An aspartate at the end of a helix, flanked by a leucine and a second aspartate, marked the binding site on the target, an SMI1/KNR4 family protein from Gammaproteobacteria. All structures and effects described here were computed, and none was measured in a laboratory.

Target sequence: MKVLCEINNILELDDSSTVERLKKYIRLSDGQLNIEKNKEYCVYGILFRDNSPWFYLCLDEDDEYPTPYPTELFNIVDGRQSSFWRLSYASYPNGVVTSSIVFDEWSKDTSFYERLLDDDPEAIKLFRKYRSLMDKE

Starting 91-residue minibinder: NKERDKIVEDINKLLEKKTLDIDKIKVKIKKLFEEFGSQALIDFVESIVKKPKKEREKVISALYLAQIVAEDYKDKAYEKIAQILIDYINQ

Here is the predicted structure of the unmutated complex.
Amino acid sequence: MKVLCEINNILELDDSSTVERLKKYIRLSDGQLNIEKNKEYCVYGILFRDNSPWFYLCLDEDDEYPTPYPTELFNIVDGRQSSFWRLSYASYPNGVVTSSIVFDEWSKDTSFYERLLDDDPEAIKLFRKYRSLMDKE
Amino acid sequence: NKERDKIVEDINKLLEKKTLDIDKIKVKIKKLFEEFGSQALIDFVESIVKKPKKEREKVISALYLAQIVAEDYKDKAYEKIAQILIDYINQ
């Protein structure tokens, strides 16, 4: 799956309720993201967070983990789902269900993304493997 | 404790970036709490409110994330952190 970035500043979005929702996660006074406009990005997974989808992207070739970006910034230019994706979800005691579409080992391990963000070498190695495979799709 | 100080240093480096990686900062705050407990989390939030006023938005973000971590673990530090956040916002 590939997306084209059309907006890199959340204050350019017309819907104020969308902007306020995004500010919970994107804490920038000027609303400016370091993502490049008119650039295509490979999508390594989809996170469903705060009642909306977010794309897991890497901005740089050397990125060791993907970061979720709001779908409102992009157009889908290749809608094919990765062959490596699996649906994942977790139920919490408060009745909240969270879900994602990510590769198999990540989908089965609720600690995987946290370990990846905590610089776990085995998690990084696994992400790099899948990133390379997905980049060739 | 060197391990605790390293985690706090890592969080401060992430807070210095122009674009805050909220998920990564939360993971490091969670690690601080899990390894060193309620008082380490309180000490962290008390230290970051002393940052220069130009860093106000970043401090608010870190306080909010610390409050979320305390709430997720139903920890007694939640009330203290919530009060520190309220007091900071009202400055």

Initially, binder helix 2 presented K24, K28, K30 and K31 to the acidic target residues E114, D118 and D119, while helix 4 met the target loop at R27 and S29. Each round mutated the best design so far, the incumbent, and was compared with it.

Round 1 introduced D23->Y and K31->Y in helix 2, and the modelled interface deteriorated sharply. Binder D23 had formed a salt bridge with target R49, and binder K31 another with target D118. The variant could not be placed reliably, plausibly because neutral tyrosines replaced neither charge pair.

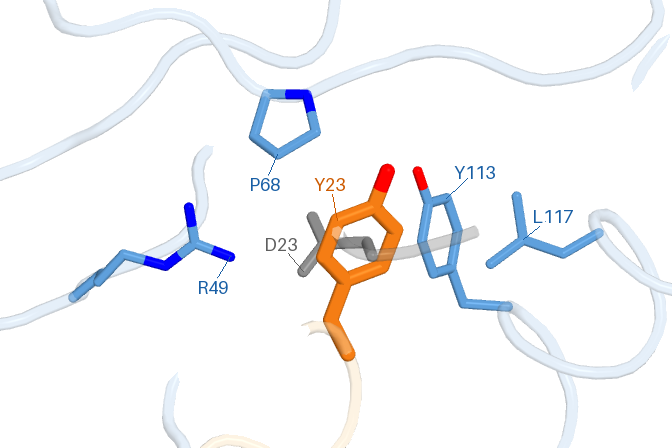
D23->Y, with the old side chain in gray, the new one in orange, and target R49, P68, Y113 and L117 in blue. Only one of the repeated predictions is pictured each time, with dashes for its possible hydrogen bonds; the description keeps to bonds found in a majority of the models.

In round 2, K28->I in the same helix gave weaker predicted binding. The lysine had bridged target D118 and D119. No dependable pose emerged with isoleucine, suggesting that this acidic pair needed a positive partner.

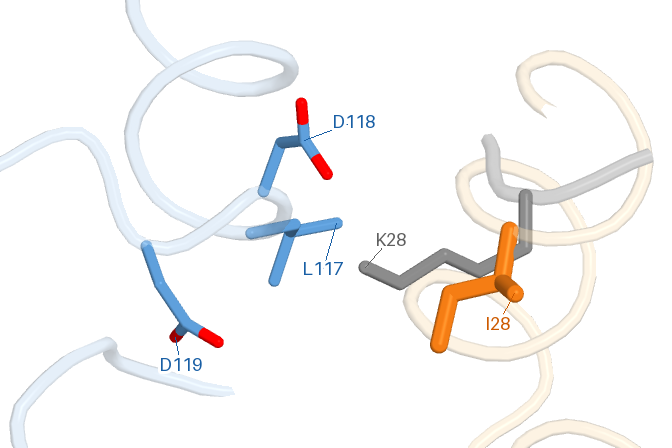
K28->I with target L117, D118 and D119.

Round 3 combined V27->Y, K30->H and S61->D and was strongly disfavored by the calculation. Binder V27 had rested against target E114, L117 and D118, binder K30 had paired with target E114, and S61 in helix 4 had hydrogen-bonded to target R27. Crowding by tyrosine or loss of the lysine's charge may have contributed, but the new pose was uncertain and no mutation was isolated.

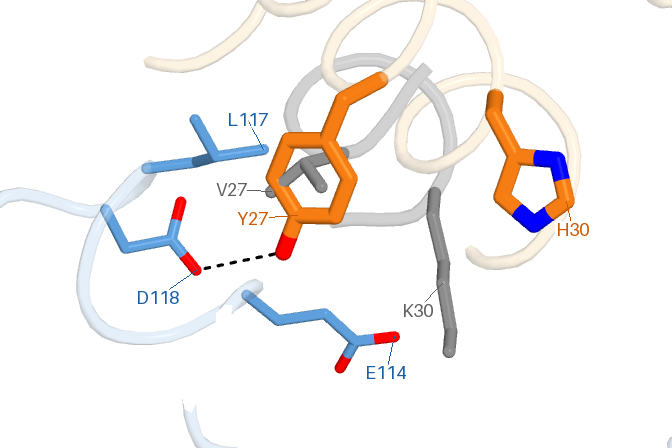
V27->Y and K30->H with target E114, L117 and D118.

Round 4 placed T19->N and L20->Q in the loop before helix 2, and the modelled interface improved greatly. Whereas threonine had touched target L28, asparagine lay against target L33 and N34 and hydrogen-bonded to the N34 backbone. Binder position 20 remained peripheral, while binder K18 gained a salt bridge to target D30 and contacts with Q32 and N34. Better anchoring of the loop probably helped, and both mutations were carried forward.

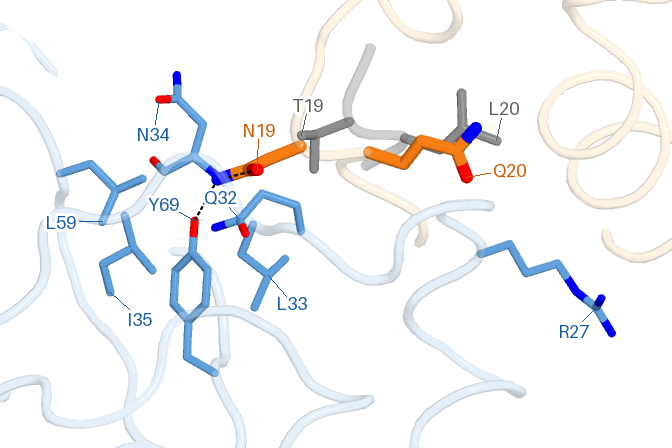
T19->N and L20->Q with target R27, Q32, L33 and N34.

Predicted binding became stronger in round 5 with Y73->K in helix 4, which was retained. Neither side chain touched the target consistently, so the contacts did not explain the gain.

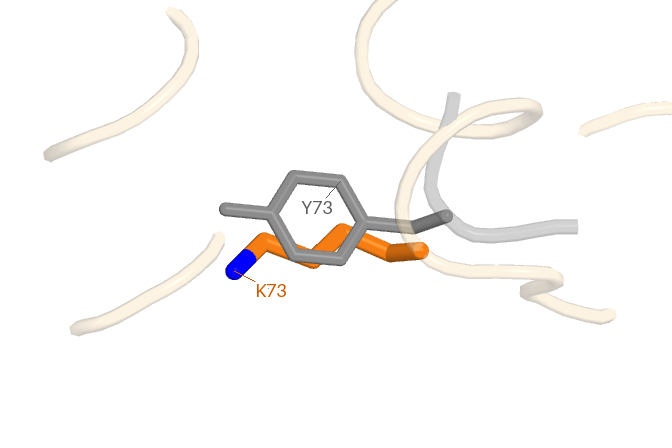
Y73->K, with no target residue near enough to draw.

In round 6, N19->T, E46->K and Y64->R were together favored by the calculation and entered the incumbent. The restored threonine only grazed the target, K46 in helix 3 made no steady contact, and R64 in helix 4 just reached target K24. The pose shifted, bringing binder Q20 against target L28, binder D23 against target P68, and binder K54 into a salt bridge with target D30 in place of binder K18. These gains may have outweighed losses such as binder I22 leaving target Y25, although no single mutation could be credited.

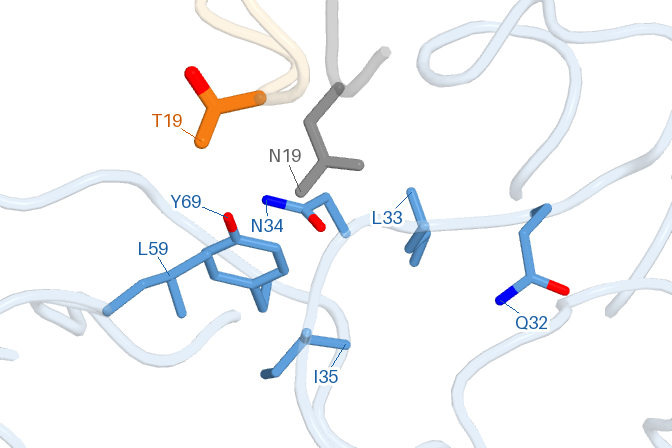
N19->T with target Q32, L33, N34 and L59.

Round 7 made the reversion Q20->L, and the modelled interface improved. Glutamine had contacted target L28 and L33 and hydrogen-bonded to the N34 backbone, whereas leucine settled against target I26 and L28. Binder K54 and S61 also gained contacts along that loop. Leucine, marginal in the starting pose, now appeared to suit a hydrophobic patch, and it was kept.

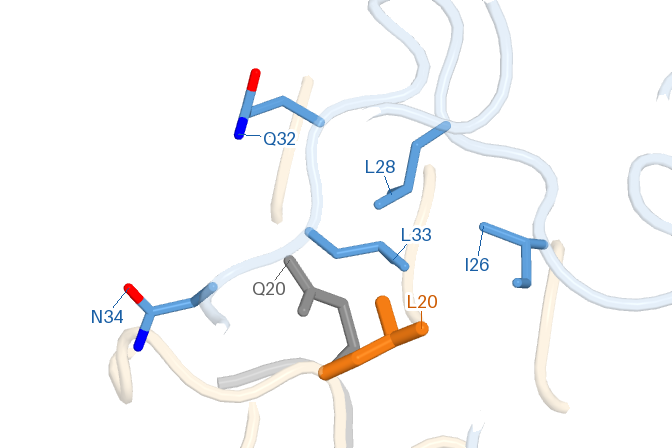
Q20->L with target I26, L28, L33 and N34.

With K53->G, R64->K and E71->I in helix 4, round 8 gave much weaker predicted binding. Glycine lost a hydrogen bond to target S29, lysine lacked the arginine's packing against target R27, and isoleucine gave up a faint contact with target N94. The pose moved, and binder L20 left its hydrophobic patch. A loosened hold on the target loop was the likely cause, though the individual contributions were unresolved.

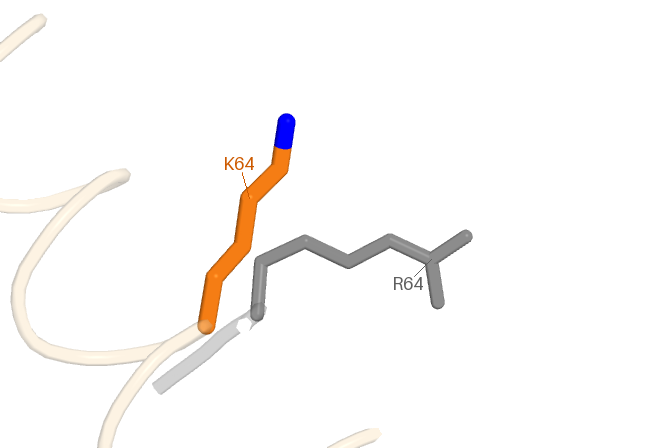
R64->K, with the old binder laid onto the new pose and no target residue near enough to draw.

The calculation disfavored I68->F, also in helix 4, in round 9. Phenylalanine kept the contact with target Y25 and added target K24, but binder L65 separated from target R49, and binder E71 replaced D72 against target Y92. The larger ring may have disturbed the seating of the helix.

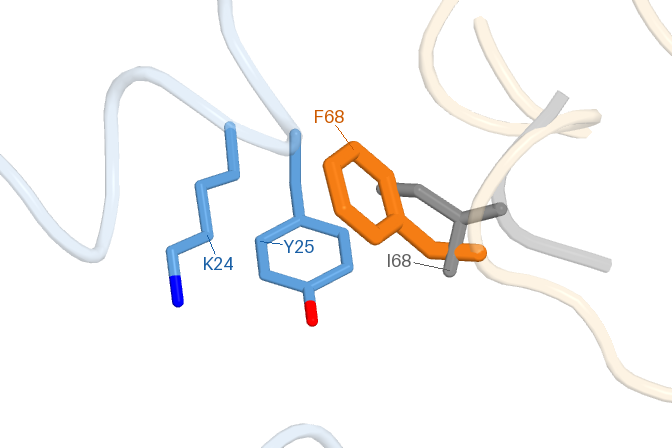
I68->F with target K24 and Y25.

Round 10 tested L20->F, which left predicted binding essentially unchanged. The ring preserved contacts with target I26 and L28 and reached L33, while binder D21 gained a hydrogen bond to target T67. The patch apparently accepted either hydrophobic side chain, and leucine stayed.

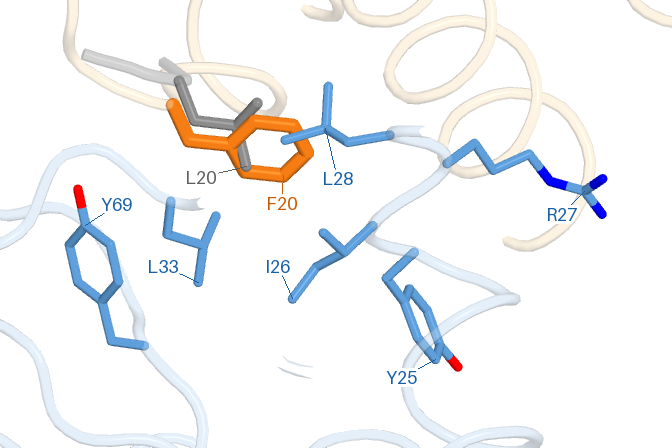
L20->F with target I26, L28 and L33.

In round 11, the loop mutation K18->D made no appreciable difference to the modelled interface and was not adopted. Aspartate kept the contact with target N34 and added a hydrogen bond, perhaps offset by loss of the salt bridge between binder K54 and target D30.

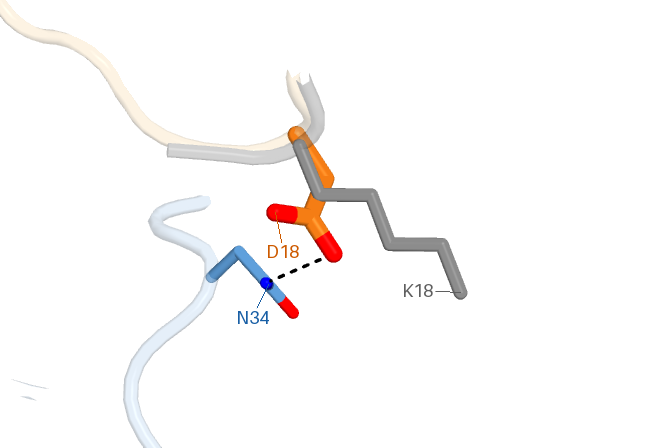
K18->D with target N34.

Round 12 introduced L14->F in helix 1, and the modelled interface deteriorated. Both side chains merely brushed target Y65, but binder D21 lost its packing against that tyrosine, suggesting an indirect cost of the added bulk.

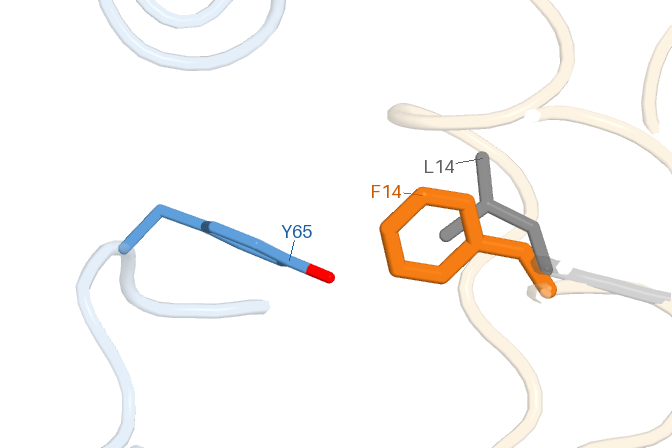
L14->F with target Y65.

K18->Y, in round 13, was neither favored nor disfavored by the calculation, so lysine remained. The tyrosine residue still lay against target N34, bonded to it through the backbone, and added packing and a hydrogen bond with target D60. Similar outcomes for basic, acidic and aromatic residues implied a tolerant position.

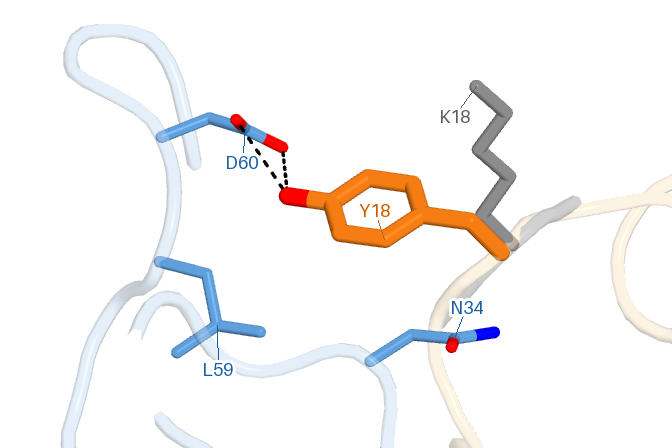
K18->Y with target N34, L59 and D60.

Round 14 combined K24->Y, E57->A and K74->S, and predicted binding was far weaker. Binder K24 had contacted target Y65 and L117 while pairing with D119. Binder E57 had hydrogen-bonded to both the side chain and backbone of target S29, and K74, just past helix 4, had leaned on target P93 and N94. The variant had no reliable pose, possibly because separate anchors were altered at once.

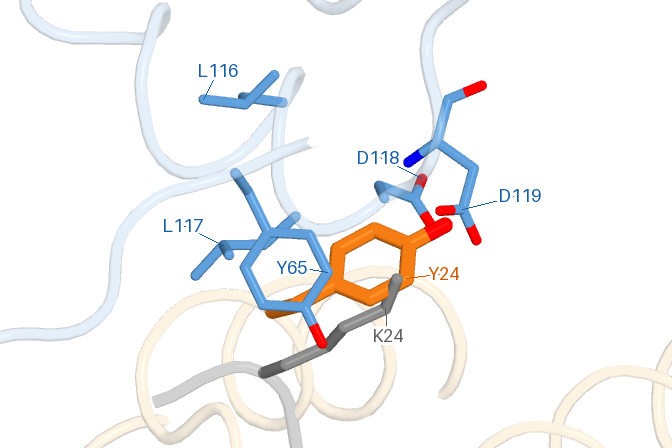
K24->Y, with the variant laid onto the earlier design's pose, beside target Y65, L117, D118 and D119.

After E57->T and I60->F in helix 4 in round 15, the modelled interface deteriorated severely. Binder E57 had engaged target L28 and S29, and binder I60 had rested on target R27. Threonine may have been too short to preserve the hydrogen bonds, or phenylalanine too large to fit, but the placement was too uncertain to tell.

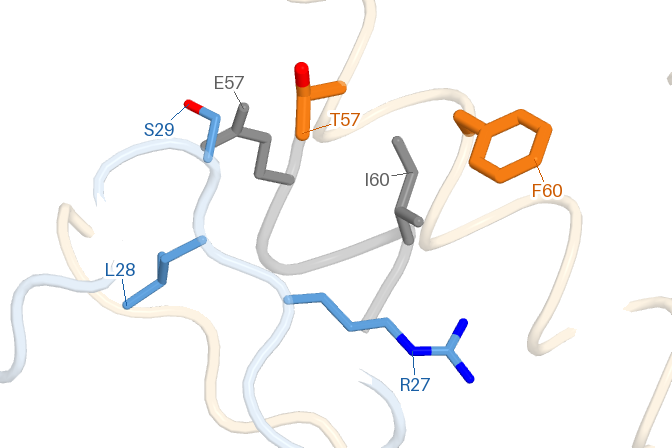
E57->T and I60->F with target R27, L28 and S29.

Round 16 made K26->R in helix 2, which the calculation disfavored. Arginine turned a glancing contact with target E114 into a salt bridge, and binder E71 gained a backbone hydrogen bond to target N94. However, binder L65 and D72 lost their packing against target R49 and N94, respectively, which may have cost more.

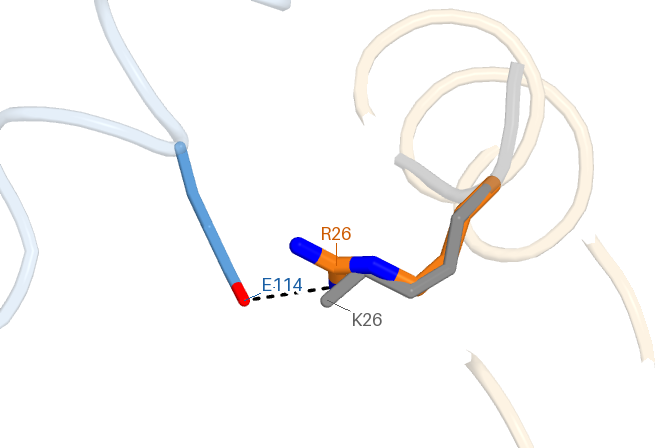
K26->R with target E114.

The best design overall was the incumbent from round 7: NKERDKIVEDINKLLEKKTLDIDKIKVKIKKLFEEFGSQALIDFVKSIVKKPKKEREKVISALRLAQIVAEDKKDKAYEKIAQILIDYINQ

Its modelled interface was confidently placed, and its predicted binding was much stronger than at the start. Because binder positions 19 and 20 had reverted, it differed only by E46->K, Y64->R and Y73->K.

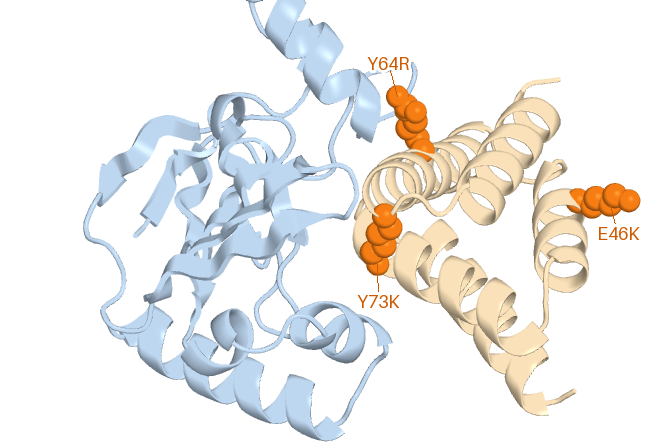
The final complex, with the target in pale blue, the binder in pale orange, and side chains that differ from the start as orange spheres.

Overall, the predictions favored a binder with lysines at 24, 28 and 31 facing target D118 and D119, a compact hydrophobic V27 beside them, and an acidic D23 opposite target R49. Along the target loop from I26 to D30, they favored leucine or phenylalanine at binder position 20, hydrogen bonding from binder K53, E57 and S61, a positive K54, and packing from I60 and R64. Binder L65 and I68 supplied aliphatic contacts to target Y25, and binder residues 72 to 74 covered the region around target Y92 and N94. Many of these preferences rested on modelled contacts or combined mutations rather than isolated tests. The calculation disfavored variants that removed the charge pairs of binder D23, K24, K28 or K31 or the hydrogen-bond partners of target S29, as well as phenylalanine at binder positions 14 and 68 and arginine at 26. Added contacts brought no predicted benefit in themselves, particularly when helix 4 lost packing in exchange.